How can a small protein cover a greasy patch while also satisfying the charges around it? That is the problem posed by this site on 30S ribosomal protein S23 from Bacteroidota, where a helix displays alanine, isoleucine, leucine and aromatic side chains among acidic and basic neighbours.

Target sequence: MAKINRFEELDVWQLARQVSDDIYWLTQKGTFSKDFELKNQINWASGSIMDNIAEGFRRANRAEFILFLGYSSGSGTEVKSQLYRALDRHHVTLDCFNELYARTDRIGNMLFWLIQSLKKSPVRGLRYKVDEPEIAYLVEDFPDLAP

The binder is a 70-residue miniprotein that meets the site mainly through its third and fourth helices.

Starting sequence: MSKLTPREFAEYHADDPRGFLDSLEERIGDSPRLRRFAEIVRLVIETDSSPELIKDALAHLLALYRREQQ

Computed backbone of the complex, before any changes:
């Protein structure tokens, strides 16, 4: 099992980065590029997914990591909603919508399972033993949660 | 939130973040998304995270709640 030492190694961060980049370039074309309010909203929301994962990874305790993953999950939901608006306004094709929606939905599922894994661990050890979707998570260096 | 922003509400309740969260949870009802985030906020409070982070989390929960009321 490979230990994750940097947020760039997280699969969910890498997928969020891809989605954010694809959304940026998508919003530079055609009618989407002229819908300034929606363009700004969706670029902000998609960027927030990857940024909150990175911020949470830096945090010293598990509850704070979970909190920032929760923020990322919320931003992913916003992106999905905004993609419907882009579709309805004819800024994107149905194929483009489906592809981006599916990747954004996958990010949301990955975040959900990472949060659940972090909540279940009674770990007092290494904070950074998160190994995404192919291997069971081990959270070994997080502070204990105490009343 | 009548006259206060979510952040202003969180600041106003800074001395009793658990009480504020309890009040929000009563209002949230059966919303699965809001309940999941409220659970996270309770975890943050219970780990004695910084007051600023707790206030940010509570403000975020209130903002999510207001969005669902629209």
């Amino acid at each position: 099992m490979a230990k994750i030492n940097r947020f760039e190694e997280l699969d969910v961060w890498q997928l969020a980065r891809q989605v954010s980049d694809d959304i940026y370039w998508l919003t530079q074309k055609g009618t989407f590029s002229k819908d300034f309010e929606l363009k700004n909203q969706i670029n902000w929301a998609s960027g927030s997914i990857m940024d909150n994962i990175a911020e949470g990874f830096r945090r010293a305790n598990r509850a704070e990591f979970i909190l920032f993953l929760g923020y990322s999950s919320g931003s992913g939901t916003e992106v999905k909603s905004q993609l419907y608006r882009a579709l309805d306004r004819h800024h994107v094709t149905l194929d483009c919508f489906n592809e981006l929606y599916a990747r954004t939905d996958r990010i949301g599922n990955m975040l959900f399972w990472l949060i659940q894994s972090l909540k279940k661990s009674p770990v007092r050890g290494l904070r950074y033993k998160v190994d995404e979707p192919e291997i069971a998570y081990l959270v070994e260096d997080f502070p204990d949660l105490a009343p | 939130m009548s006259k206060l922003t979510p952040r202003e509400f969180a600041e106003y309740h800074a001395d009793d973040p658990r009480g504020f969260l309890d009040s929000l949870e009563e209002r949230i009802g059966d919303s699965p998304r809001l309940r999941r985030f409220a659970e996270i906020v309770r975890l943050v409070i219970e780990t004695d995270s910084s007051p600023e982070l707790i206030k940010d989390a509570l403000a975020h929960l209130l903002a999510l709640y207001r969005r669902e009321q629209q």

All structures and binding effects described here are computed, and none is measured. Each design makes one replacement in the baseline, meaning the best binder so far.

## Design 1: p.Arg33Lys

Problem: Assuming the p.Arg33Lys variant were built, would it beat the baseline at binding the target?

Solution: Probably not; it is predicted to fall short. Binder Arg33, in helix 3, has no consistent contact with the target, yet with lysine the binder cannot be placed reliably. Both side chains are positive, and the contacts do not explain the loss.

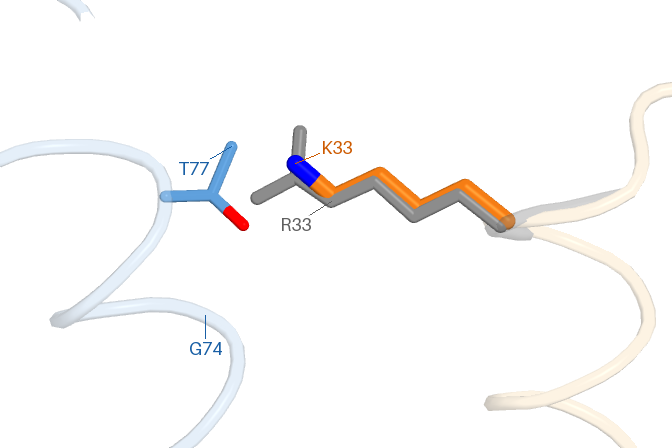
The p.Arg33Lys replacement is overlaid on the baseline pose, with the old side chain gray, the new one orange, and target Gly74 and Thr77 blue. In every panel, a dashed line is a polar contact in that particular model; the discussion ignores those that don't recur across predictions.

## Design 2: p.Phe37Asp

Problem: Does binding survive p.Phe37Asp intact?

Solution: No, predicted binding weakens. Binder Phe37, in helix 3, rests against target Leu67, Gly70 and Tyr71, whereas the aspartate variant has no dependable binding mode. Glycine leaves a shallow hollow that a ring can cover, and a short, charged side chain is probably a poor substitute.

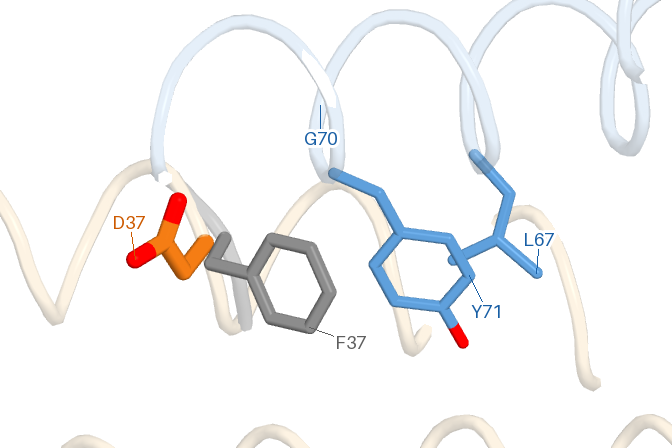
The p.Phe37Asp replacement is overlaid on the baseline pose beside target Leu67, Gly70 and Tyr71.

## Design 3: p.His60Arg

Problem: Would you keep the p.His60Arg variant or drop it?

Solution: Drop it; modelled binding suffers. Binder His60, in helix 4, lies against target Tyr71, and with arginine the arrangement of the complex becomes uncertain. A compact ring may fit this tyrosine better than a long, flexible, charged chain.

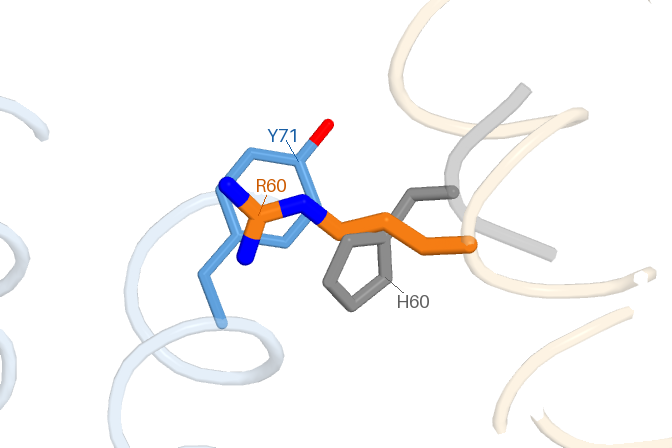
The p.His60Arg replacement appears with target Tyr71.

## Design 4: p.Arg67His

Problem: Is p.Arg67His likely to strengthen binding?

Solution: No, it is expected to weaken it. Binder Arg67, in helix 4, forms a salt bridge with target Glu78, while the histidine variant yields no trustworthy complex. Histidine is shorter and mostly uncharged at neutral pH, so it presumably cannot maintain the pairing.

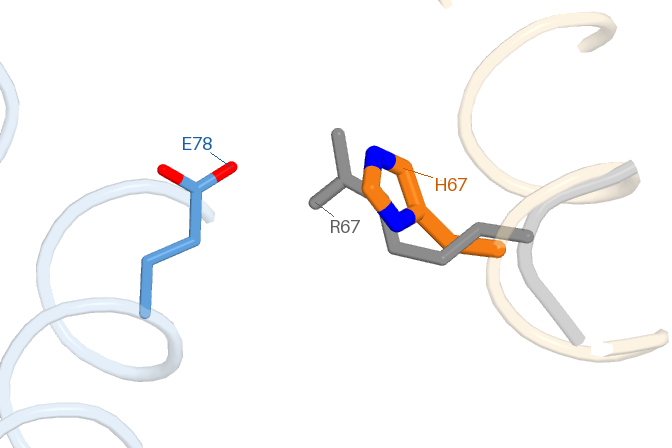
The p.Arg67His replacement is set on the baseline pose near target Glu78.

## Design 5: p.Ile40Asp

Problem: Is binding to the target preserved in the p.Ile40Asp variant?

Solution: No, computed binding is reduced. Binder Ile40, in helix 3, nestles against target Ile66 and Leu67; with aspartate, no clear placement emerges. Burying a carboxylate against these hydrocarbons would likely strip away its water and offer little in return.

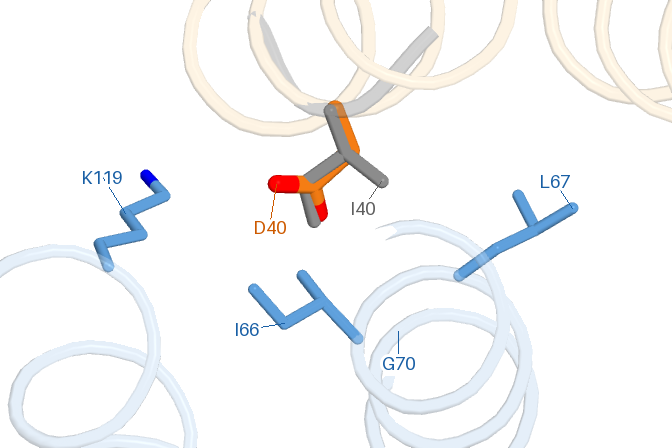
The p.Ile40Asp replacement is overlaid on the baseline pose with target Ile66, Leu67, Gly70 and Lys119.

## Design 6: p.Arg67Lys

Problem: If we swap in p.Arg67Lys, does the binder hold onto the target any differently?

Solution: Not really; predicted binding is about the same. Lysine keeps the salt bridge to target Glu78, although the binder's position shifts. Together with the histidine result, this suggests that a long, positive side chain is what matters. With no gain, the baseline retains arginine.

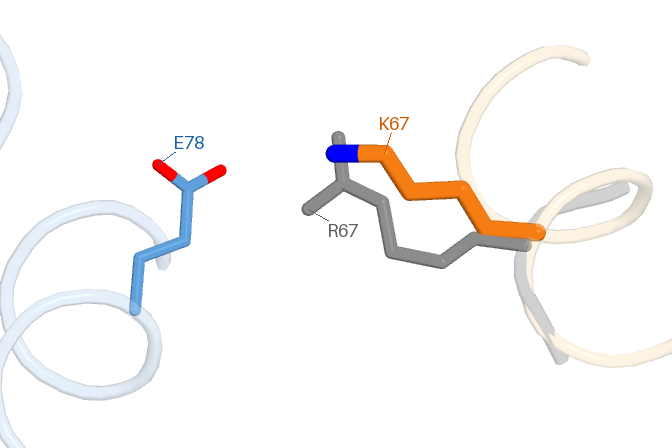
The p.Arg67Lys replacement appears with target Glu78.

## Design 7: p.Leu43Val

Problem: If the p.Leu43Val variant were made, would it outdo the baseline?

Solution: Probably not; it is expected to bind less well. Binder Leu43, in helix 3, contacts target Ala63, and the valine variant cannot be positioned with confidence. Valine may be too short to reach the alanine's methyl group, and it is also less favourable in a helix.

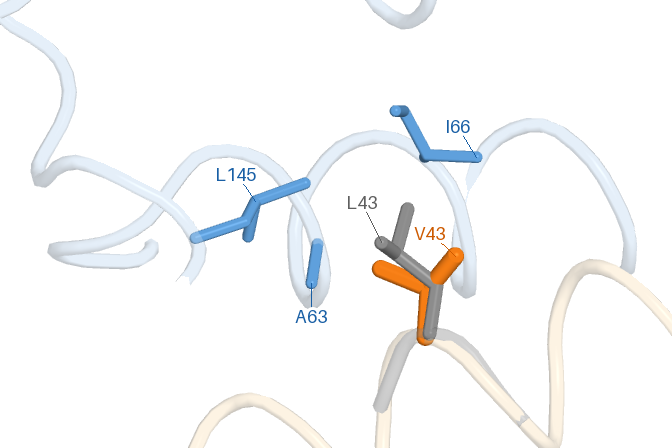
The p.Leu43Val replacement is set on the baseline pose near target Ala63, Ile66 and Leu145.

## Design 8: p.Ile40Arg

Problem: Does binding come through p.Ile40Arg intact?

Solution: No, it is predicted to weaken. The fit of binder Ile40 against target Ile66 and Leu67 gives way to an ill-defined complex. Both a negative and a positive side chain fare poorly here, which points to a need for nonpolar packing.

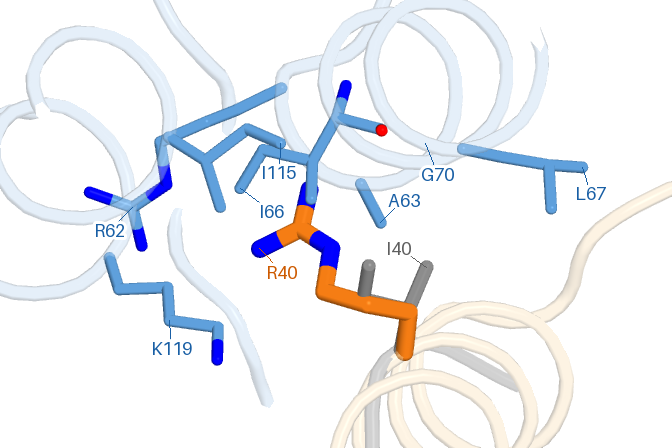
The p.Ile40Arg replacement is overlaid on the baseline pose among target residues including Ile66, Leu67, Ile115 and Lys119.

## Design 9: p.Thr47Glu

Problem: Would you keep the p.Thr47Glu variant or drop it?

Solution: Keep it; predicted binding improves. Binder Thr47, in helix 3, simply leans on target Ala63. Glutamate preserves that contact and adds three target partners: Arg62 through a salt bridge, Asn61 through a backbone hydrogen bond, and Arg124 through packing. Its methylenes apparently still cover the alanine while its charged tip reaches the basic rim. This design becomes the baseline.

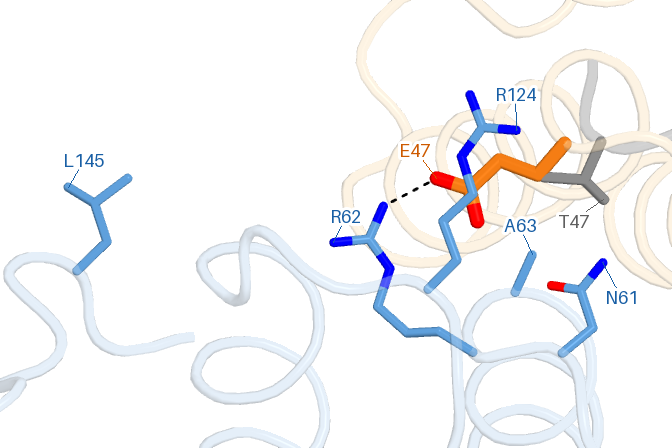
The p.Thr47Glu replacement appears with target Asn61, Arg62, Ala63, Arg124 and Leu145.

## Design 10: p.Pro32Arg

Problem: Is p.Pro32Arg likely to strengthen binding?

Solution: Yes, that is the prediction. Neither proline nor arginine at this helix 3 position makes lasting contact with the target, so the contacts leave the gain unexplained. An effect on the helix's shape or the binder's charge is possible. Arg32 joins Glu47 in the baseline.

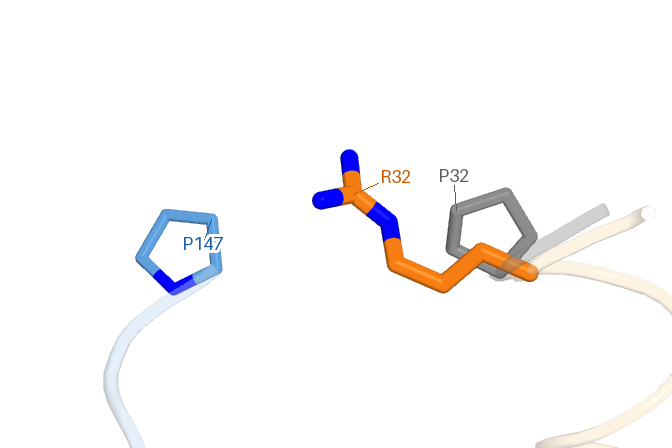
The p.Pro32Arg replacement appears with target Pro147.

## Design 11: p.Asp48Gly

Problem: Is binding to the target preserved in the p.Asp48Gly variant?

Solution: Preserved and, by prediction, greatly improved. Binder residue 48, in the loop between helices 3 and 4, only grazes target Asn61 before and after. Elsewhere, binder Phe37 regains its starting contact with target Gly70, while binder Glu47 loses its backbone hydrogen bond to target Asn61. Glycine allows unusual backbone angles and may let the helices settle better. Gly48 is carried forward in the baseline.

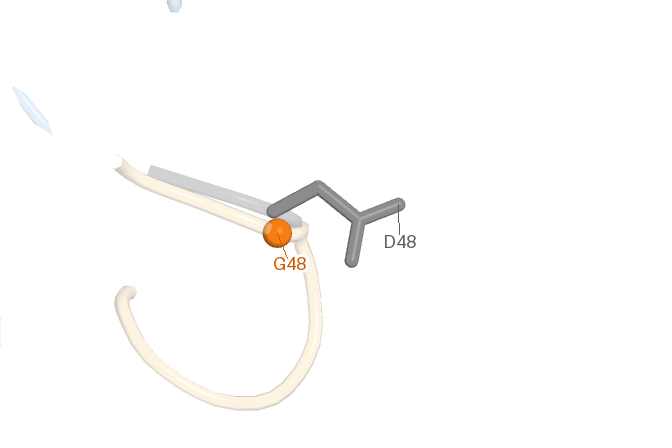
The p.Asp48Gly replacement is shown with no target residue near enough to draw.

## Design 12: p.His60Leu

Problem: If we swap in p.His60Leu, does the binder's grip change?

Solution: Yes, it is predicted to loosen sharply. Binder His60 sits against target Tyr71, but leucine leaves the binding mode unresolved. Since arginine also falls short, histidine's flat, polar ring may supply something that neither charge nor greasiness alone provides.

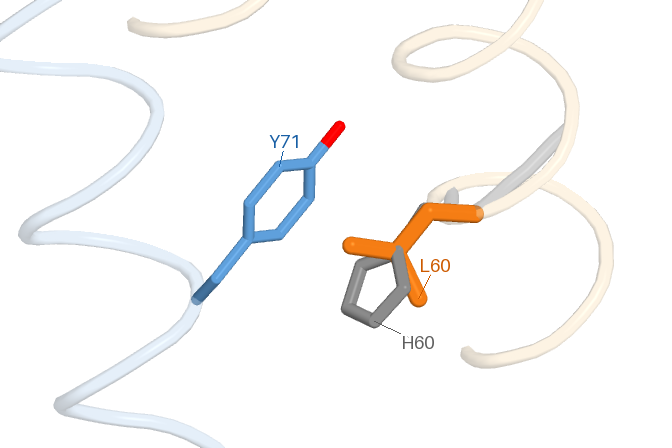
The p.His60Leu replacement is set on the baseline pose beside target Tyr71.

## Design 13: p.Phe37Tyr

Problem: Assuming the p.Phe37Tyr variant were built, would it beat the baseline?

Solution: Probably not; it is computed to fall far short. Binder Phe37 covers target Leu67, Gly70 and Tyr71, and one added hydroxyl leaves no convincing complex. The hydroxyl may lack room or a hydrogen-bond partner. As with aspartate, polarity seems unwelcome here.

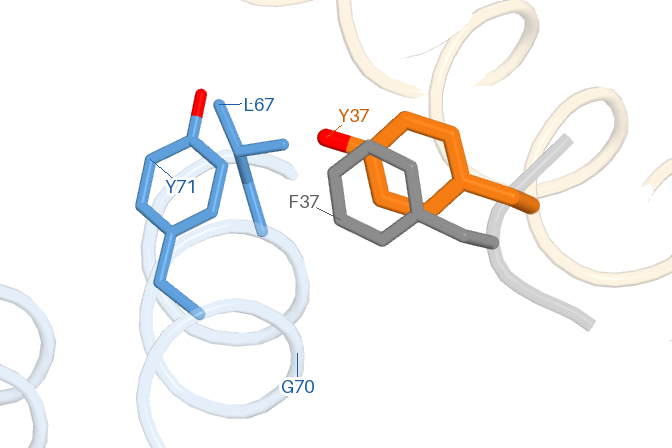
The p.Phe37Tyr replacement appears with target Leu67, Gly70 and Tyr71.

## Design 14: p.Asp56Trp

Problem: Does binding survive p.Asp56Trp intact?

Solution: No, modelled binding weakens greatly. Binder Asp56, in helix 4, only brushes target Tyr71, and the tryptophan variant cannot be placed reliably. A light contact need not mean spare room, and the bulky indole may crowd the interface.

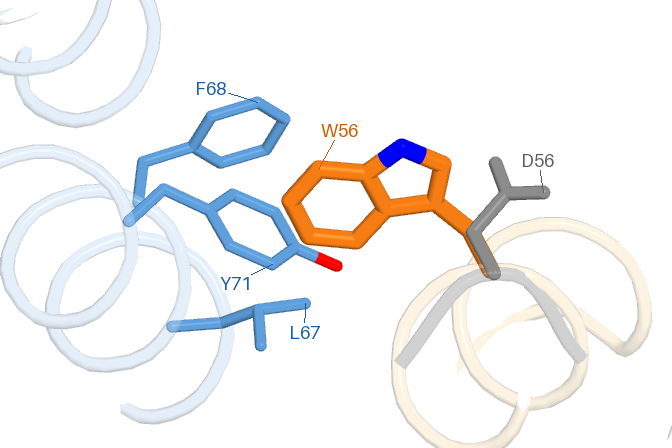
The p.Asp56Trp replacement is overlaid on the baseline pose with target Leu67, Phe68 and Tyr71.

## Design 15: p.Glu39Arg

Problem: Would you keep the p.Glu39Arg variant or drop it?

Solution: Drop it; predicted binding suffers badly. Binder Glu39, in helix 3, forms a salt bridge with target Lys119, and with arginine the binder's position is uncertain. Reversing the charge probably turns attraction into repulsion.

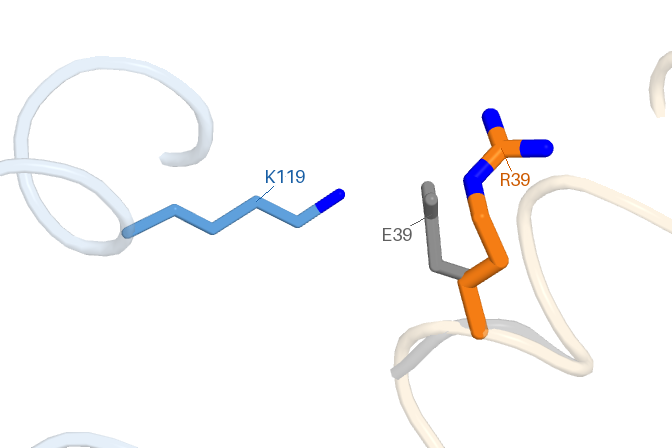
The p.Glu39Arg replacement is set on the baseline pose near target Lys119.

## Design 16: p.Glu47Asp

Problem: Is p.Glu47Asp likely to strengthen binding?

Solution: No, it is expected to weaken it severely. Binder Glu47 pairs with target Arg62 while resting on target Ala63; aspartate gives no well-defined complex. The charge is unchanged, so the missing methylene probably costs reach, helix stability, or the alanine contact that even threonine makes.

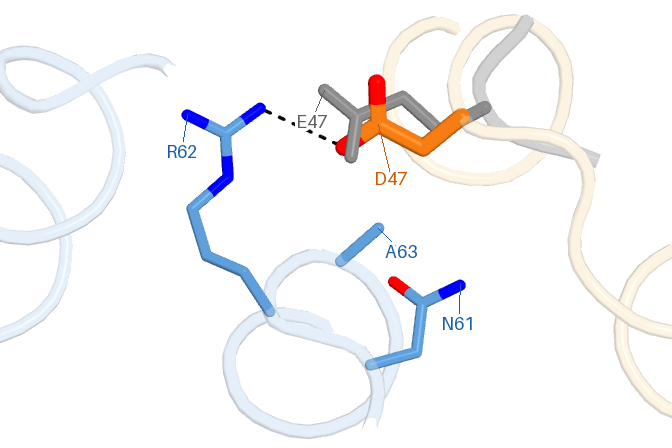
The p.Glu47Asp replacement appears with target Asn61, Arg62 and Ala63.

## Design 17: p.Leu53Tyr

Problem: Is binding to the target preserved in the p.Leu53Tyr variant?

Solution: No, computed binding is much reduced. Binder Leu53, in helix 4, fits against target Glu64 and Phe68, whereas the tyrosine variant finds no dependable placement. Its longer, rigid ring is probably too large for the space.

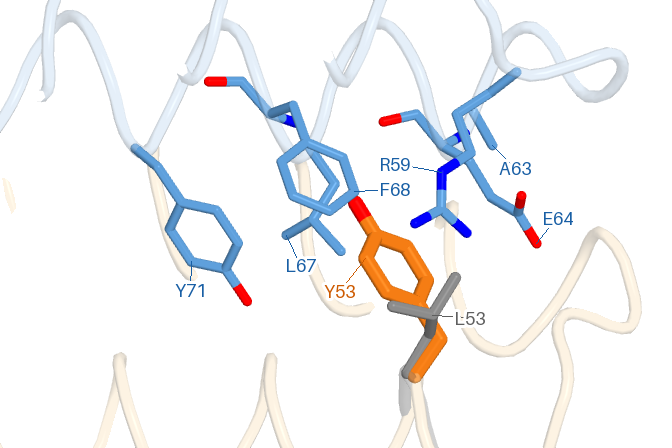
The p.Leu53Tyr replacement is overlaid on the baseline pose among target residues including Glu64, Leu67 and Phe68.

## What the target asks of a binder

The best design overall is p.Pro32Arg + p.Thr47Glu + p.Asp48Gly. It is predicted to bind far better than the start, with a confidently modelled interface.

Final sequence: MSKLTPREFAEYHADDPRGFLDSLEERIGDSRRLRRFAEIVRLVIEEGSSPELIKDALAHLLALYRREQQ

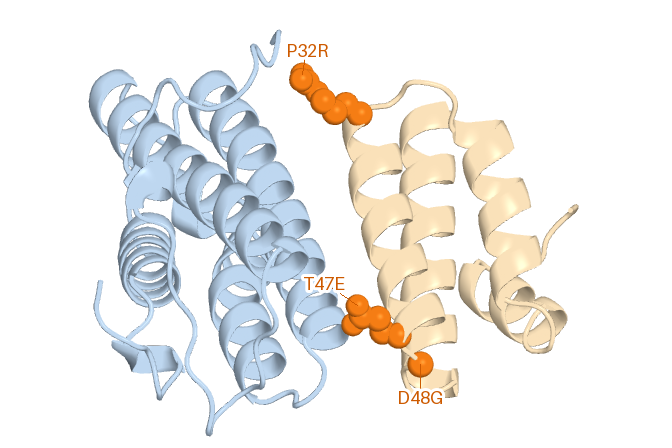
The final complex shows the target in pale blue and the binder in pale orange, with side chains that differ from the start as orange spheres.

The predictions favour a closely fitted nonpolar centre. Binder Phe37, Ile40, Leu43 and Leu53 cover the target helix from Ala63 to Tyr71, and binder His60 sets its ring against that tyrosine. Binder Val44 and Ala57 add packing, binder Arg36 lies against target Phe112, and binder Ser49 hydrogen-bonds to target Glu64, though these positions go untested.

Around that centre, they favour complementary charges with enough reach: glutamate at binder positions 39 and 47 for target Lys119 and Arg62, respectively, and arginine or lysine at binder position 67 for target Glu78. They also prefer glycine at binder position 48 and arginine at 32 and 33, for reasons that direct contacts do not settle.

In the binder, the predictions argue against polar or charged groups at 37 and 40, shorter side chains at 43, large rings at 53 and 56, and a positive charge at 39. They likewise disfavour aspartate at 47, arginine or leucine at 60, and histidine at 67.